# Design review of a minibinder against Francisella oligoribonuclease

The starting design was a 75-residue, three-helix minibinder that sat against oligoribonuclease from Francisella tularensis subsp. tularensis mainly through its first and third helices. All structures and binding effects here were computed rather than measured, and are presumably reasonable guesses.

Target sequence: MQSADNLIWIDLEMTGLDVDSCKITEIAAIITDKDLNIIAEAEPIAIYQPDEVLANMNEWCIKTHTETGLTQRVKDSKISTEAAEQQILEFIRKFVPYQSSPLCGNSIWQDRRFLAKYMPNIDEYCHYRMLDVTTLKLLNQYWGDGKSFEKKNTHKALDDIRESIAELKFYRQKLLSI

Starting design: DAEARFAEEQQFFNDLFRRLEAVAAAKASSSSSSSSSSVSSVTEDEFYRVFRELREEYPGMTDAQADEIYDFIQK

Structure prediction before any mutation:
Amino acid sequence: MQSADNLIWIDLEMTGLDVDSCKITEIAAIITDKDLNIIAEAEPIAIYQPDEVLANMNEWCIKTHTETGLTQRVKDSKISTEAAEQQILEFIRKFVPYQSSPLCGNSIWQDRRFLAKYMPNIDEYCHYRMLDVTTLKLLNQYWGDGKSFEKKNTHKALDDIRESIAELKFYRQKLLSI
Amino acid sequence: DAEARFAEEQQFFNDLFRRLEAVAAAKASSSSSSSSSSVSSVTEDEFYRVFRELREEYPGMTDAQADEIYDFIQK
Repeated sequence: MQSADNLIWIDLEMTGLDVDSCKITEIAAIITDKDLNIIAEAEPIAIYQPDEVLANMNEWCIKTHTETGLTQRVKDSKISTEAAEQQILEFIRKFVPYQSSPLCGNSIWQDRRFLAKYMPNIDEYCHYRMLDVTTLKLLNQYWGDGKSFEKKNTHKALDDIRESIAELKFYRQKLLSI
Repeated sequence: DAEARFAEEQQFFNDLFRRLEAVAAAKASSSSSSSSSSVSSVTEDEFYRVFRELREEYPGMTDAQADEIYDFIQK
């Protein structure tokens, strides 16, 4: 069921930081309610990229995506960027009305640049506002005790979203006592 | 030139990554556990210490670029 109070959480894995030169390799999405309870999770989608794109990654990406198994899933994938977009958008539409939810995550502006370029239908479906958990991290440094949330950093997209949600809950308690 | 800037930023990222791996490895060696030598074990303070040392070789790299790399690694 759709609700205007539901929140869209997205995490992208990429071949690097530069949106002009780099590509999306995986997309995952979770829907929460406004109280941060998980309502639904989409199956993560590895997106096909050719060998030349994968060879151009920096050393961290090469090692990390190999260790998580993402590189092999990307090579084996038959799913294009556009097809992945359609599947994730179909999932989002089940729970969130058009342009009702901000895009949620950590440093989510980075993901938004890639969405704007490669998945513009998801970008447009989200409200233009962002709920960036990194902003709460900054506020905790300025106004709180400066003790950050301890992330596990598995670099598995669905787990990373769950960590972002947990991190927001952590800052909600520390900064807003709710 | 966009291609040249990308190559320089990639070289910086690779050099930074290699130094962070060395920090992670040193921590794993001093621990009696079988913990990973992954850069994910590097603290934020250790990351920025390594960045500041490396920046002497890459004077054009900014604090904002370090923040972007840190966030990318931590995502």

On binder helix 1, F13 and F17 covered a target patch formed by L17, N58, E59, W60 and K63, while R18 and E21 formed salt bridges with target E59 and K63. From helix 3, binder F72 nestled against target G16, L17, W60 and C61. Binder E44, E68 and K75 paired with target K137, R113 and D111, respectively.

Each mutant was compared with its parent sequence, the best design up to that point. All substitutions were in the binder.

## A22P/S40D

The A22P/S40D mutant had predicted binding on par with the parent sequence. In the binder loop, D40 drew closer to target N153 than serine had and hydrogen-bonded to target H155, without evident benefit. Position 22 stayed off the interface, and neither substitution was kept.

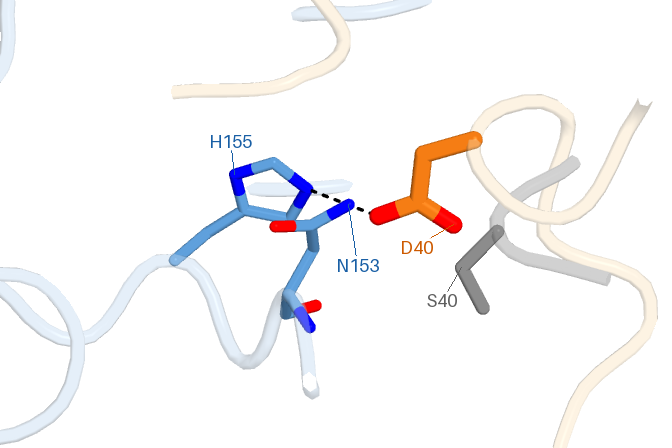
S40D, with the old side chain in gray, the new one in orange, and target N153 and H155 in blue. These views use one predicted model apiece and draw its polar contacts as dashes; the text goes by what most predictions agree on, which may be fewer bonds.

## E44D/K75D

With E44D/K75D, engagement was predicted to be severely impaired. The shorter D44 on helix 2 lost the salt bridge to target K137, and reversing the charge at terminal position 75 removed the bridge to target D111. New hydrogen bonds to target S107 and T134 apparently could not compensate.

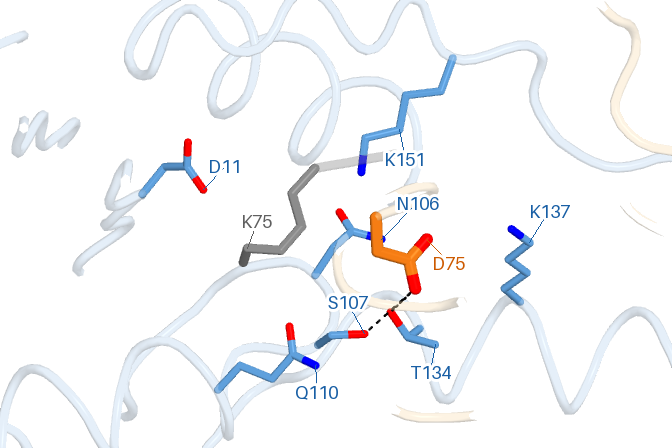
K75D with target D11, N106, S107, T134 and K137.

## L54A/I73M

After L54A/I73M, modelled affinity stayed level with the parent sequence, which was retained. M73 on helix 3 still lay against target W60 but lost a backbone hydrogen bond to target H155. Position 54 had no lasting target contact in either form.

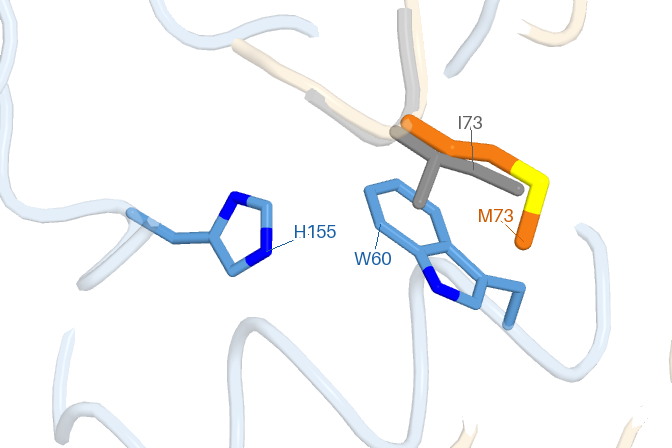
I73M with target W60 and H155.

## S32G/A66G/I73M

Predicted binding of S32G/A66G/I73M was stronger, and this mutant became the parent sequence. M73 again kept target W60 and lost the bond to target H155, while positions 32 and 66 remained off the interface. The contacts did not explain the gain.

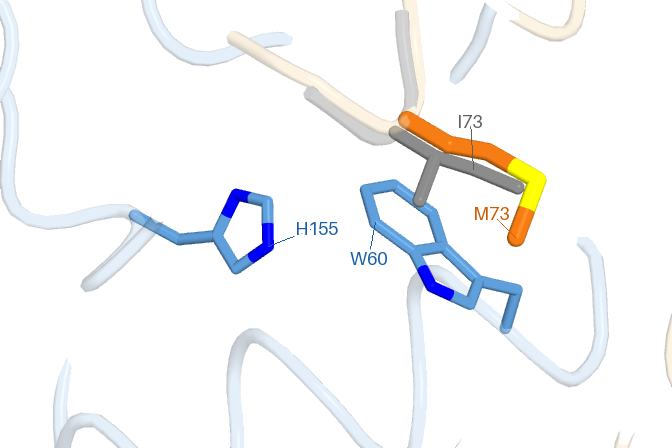
I73M beside target W60 and H155.

## S40D/Q74F

Adding S40D/Q74F was predicted to enhance engagement, and both substitutions were carried forward. D40 gave the loop a hydrogen bond to target H155. F74 gave up glutamine's hydrogen bond to target N153, but neighbouring binder K75 gained contact with target N106 and a backbone hydrogen bond to target K151. Since S40D had been neutral alongside A22P, the benefit may have depended on the combination.

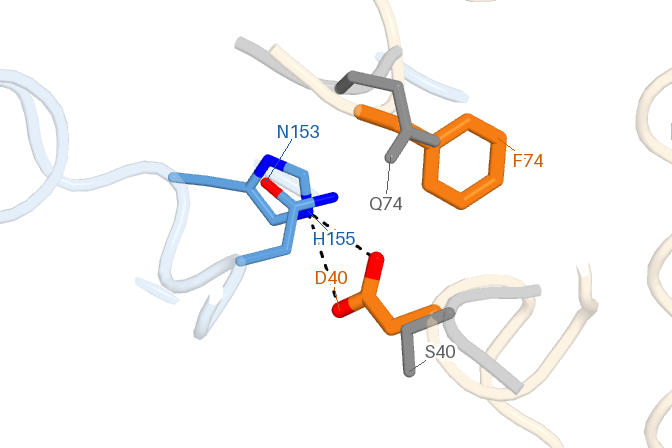
Q74F and S40D with target N153 and H155.

## Q10L/I69L

Q10L/I69L brought a large loss in computed affinity and was set aside. L10 still met target N58 but could not replace glutamine's hydrogen bond to the target N56 backbone. L69 pressed more closely on target L17, while binder F72 lost the contact it had with target M14, possibly reflecting a shift of helix 3.

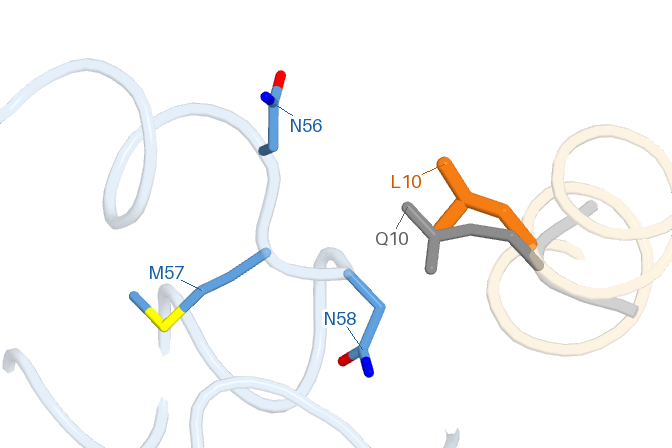
Q10L with target N56, M57 and N58.

## F13D/F17W

The F13D/F17W mutant was predicted to bind far more weakly than the parent sequence. W17 kept phenylalanine's partners, but D13 lost target L17 and W60, retaining only N58. Replacing a ring with a small charged group beside that nonpolar patch was the likelier cause.

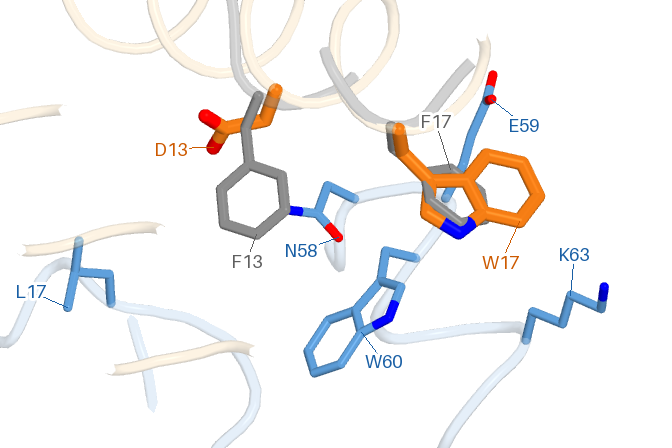
F17W and F13D with target L17, N58, E59, W60 and K63.

## F6I/F13L

With F6I/F13L, engagement was expected to be impaired. I6 largely withdrew from target D18 and S21, while L13 lost target L17 and W60 and only grazed N58. Hydrophobicity apparently did not suffice without the reach of the rings.

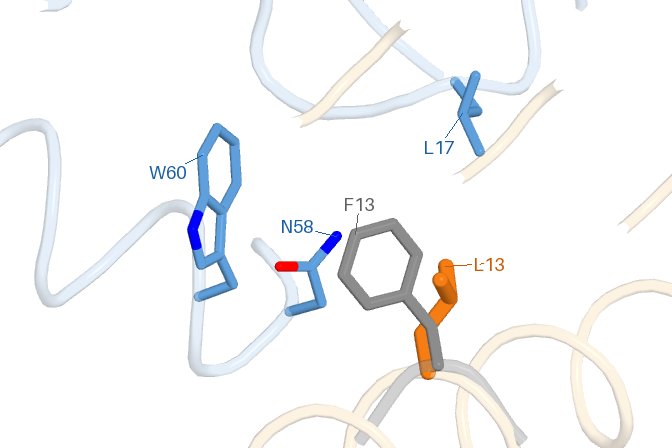
F13L with target L17, N58 and W60.

## F13Y/F74S

After F13Y/F74S, predicted affinity fell sharply. Position 74 remained marginal, whereas Y13 lost target N58 and W60 and only brushed L17. Binder Q10 also lost its hold on target N56 and N58, suggesting that the added hydroxyl disturbed the seating of helix 1.

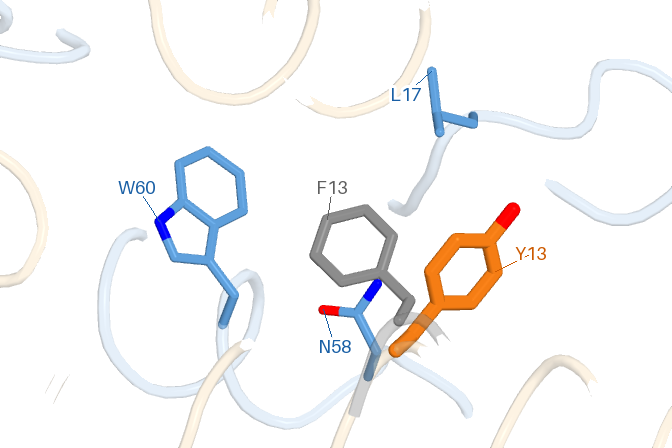
F13Y with target L17, N58 and W60.

## N14Y/F17Y/V39L

Modelled binding of N14Y/F17Y/V39L was much weaker than that of the parent sequence. Y14 lost asparagine's hydrogen bond to the target E59 backbone, while positions 17 and 39 kept their partners. Binder F13 parted from target W60, and binder R18 and E21 lost their salt bridges, as though the bulkier tyrosines had displaced the helix.

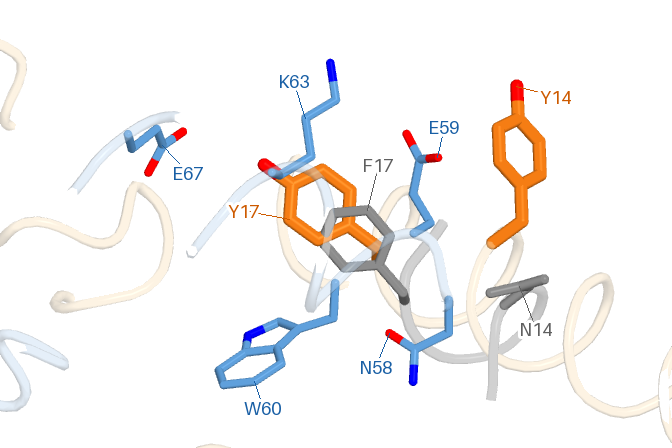
F17Y and N14Y with target N58, E59, W60, K63 and E67.

## F6M/F72N

Taking on F6M/F72N was predicted to impair engagement greatly. M6 only skimmed target D18 and S21. N72 kept target L17 and W60 but lost M14, G16 and C61, probably because a small amide could not fill the space the ring had occupied.

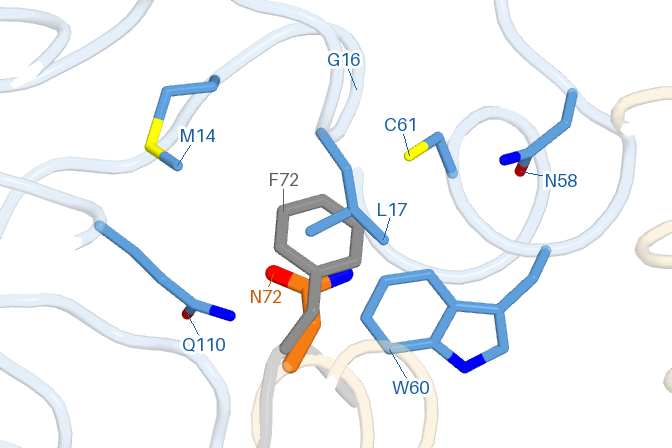
F72N with target M14, G16, L17, W60 and C61.

## F13W/F17M

F13W/F17M lowered the computed affinity. W13 lost target L17 and M17 lost target K63, while the polar bonds from binder N14 and R18 to target E59 disappeared. A larger ring paired with a flexible chain seemed to fit less well than the phenylalanines.

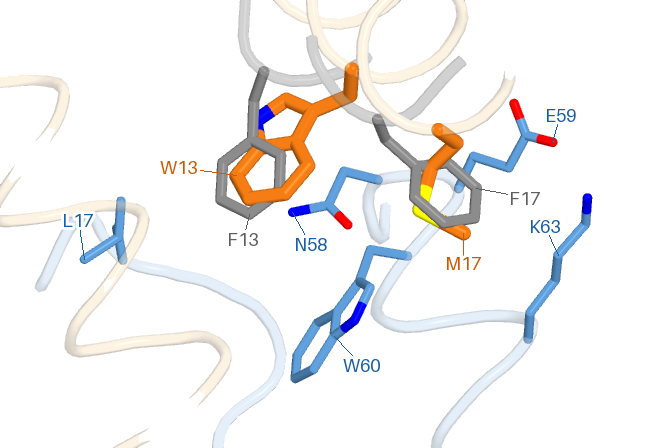
F13W and F17M with target L17, N58, E59, W60 and K63.

## R18S/E68Q/F74Y

The R18S/E68Q/F74Y mutant matched the parent sequence in predicted binding and was not adopted. S18 lost the salt bridge to target E59. Q68 kept target W109 but lost L17, Q110 and the bridge to R113, and Y74 stayed peripheral. Both bridges therefore looked dispensable, as solvent-exposed ion pairs often are.

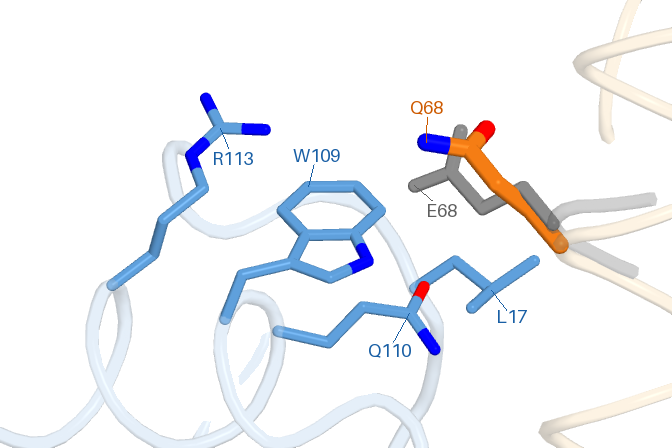
E68Q with target L17, W109, Q110 and R113.

## Q10T/D40N

With Q10T/D40N, engagement was expected to be preserved, and the parent sequence stood. T10 kept target N58 without bonding to the N56 backbone, so losing that bond probably did not alone explain Q10L/I69L. N40 exchanged target H155 for hydrogen bonds to target N153, suggesting that the loop could use either partner.

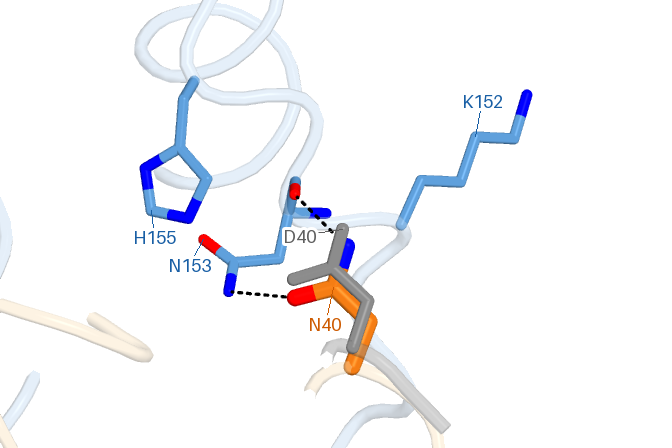
D40N with target K152, N153 and H155.

## F17T/E68L

After F17T/E68L, the binder showed a loss in predicted affinity. T17 retained target W60 but no longer reached E59 or K63. L68 kept only target W109, as Q68 had in a neutral mutant, which pointed to the missing ring at position 17 as the likelier cost.

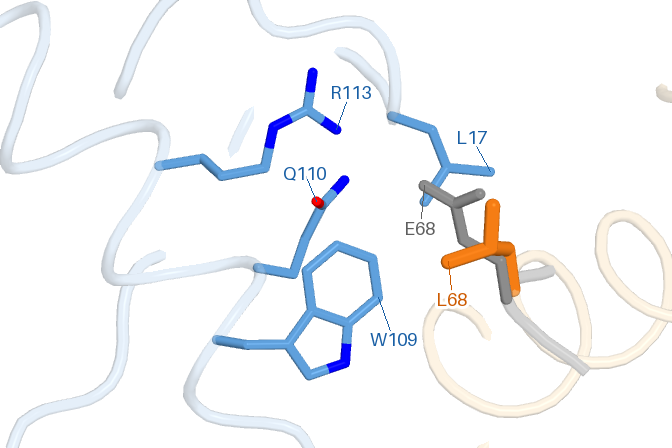
E68L with target L17, W109, Q110 and R113.

## N14D/F17M/F74W

Computed binding of N14D/F17M/F74W was far weaker. M17 kept phenylalanine's partners and W74 settled against target N153. D14 retained the hydrogen bond to the target E59 backbone but put a negative charge beside that glutamate. Binder D40 also lost its bond to target H155 and approached target E67, so repulsion plausibly contributed.

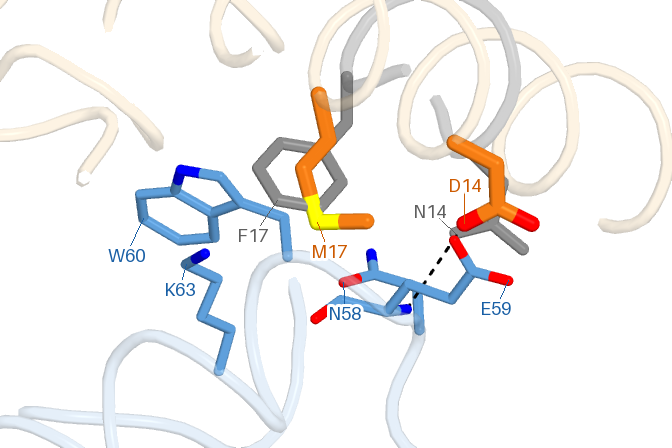
F17M and N14D with target N58, E59, W60 and K63.

## Q10N/F17Y/D40S

Q10N/F17Y/D40S was predicted to impair engagement. The shorter N10 lost target N56 and N58, Y17 lost target K63, and S40 lost target H155. Each substitution thinned the interface, so none could be singled out.

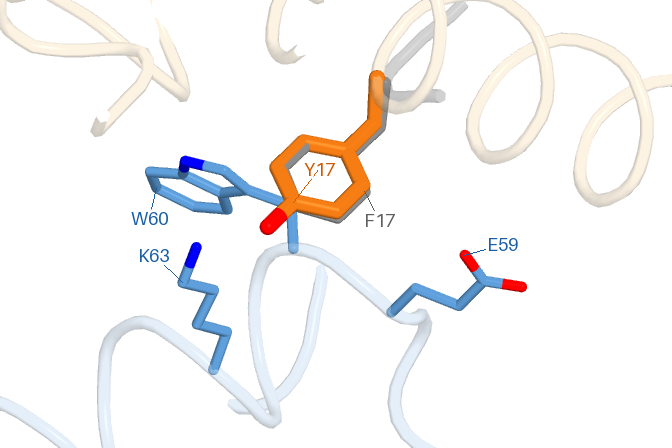
F17Y with target E59, W60 and K63.

## Y70H/F72R

After Y70H/F72R, modelled affinity dropped below that of the parent sequence. H70 lost a faint contact with target K137. R72 kept target L17 and W60 and gained a salt bridge to target E13 and a hydrogen bond to the target M14 backbone. These apparently did not repay the loss of the ring's fit against target M14, G16 and C61.

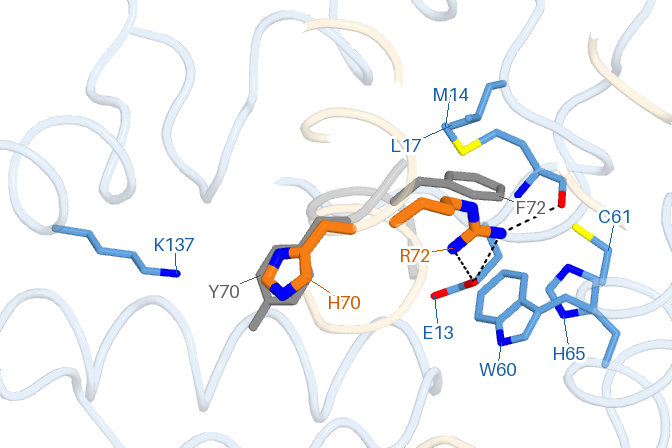
F72R and Y70H with target E13, M14, L17, W60, C61 and K137.

## The final design: S32G/S40D/A66G/I73M/Q74F

The best design combined S32G/A66G/I73M with S40D/Q74F. It was predicted to bind far better than the starting design, and its interface was modelled with confidence.

Final sequence: DAEARFAEEQQFFNDLFRRLEAVAAAKASSSGSSSSSSVDSVTEDEFYRVFRELREEYPGMTDAQGDEIYDFMFK

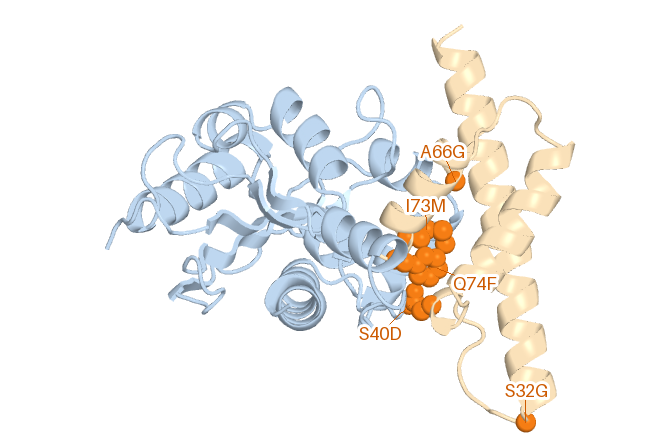
The final complex, with the target in pale blue, the binder in pale orange, and side chains that differ from the start as orange spheres.

## What this target wants from a binder

The predictions favored phenylalanines at binder positions 13, 17 and 72, gathered around target W60, with F13 and F72 also covering target L17. Every mutant that replaced one fared worse, even with another aromatic residue, although no substitution was tested alone. Binder F6 may also matter, but it was only changed together with F13 or F72.

Around this core, the predictions favored a neutral hydrogen-bonding side chain at binder position 14 beside target E59, glutamine or threonine at position 10, and aspartate or asparagine at position 40 to reach target H155 or N153. They also favored keeping binder E44 opposite target K137, and binder K75 opposite target D11 and D111. The salt bridges of binder R18 and E68 appeared optional, position 73 accepted isoleucine or methionine, and position 74 accepted phenylalanine or tyrosine.

The changes to avoid, on these predictions, were resizing or adding polarity to the core phenylalanines, placing an acid or a bulky ring at binder position 14, and reversing the terminal lysine's charge while shortening binder E44.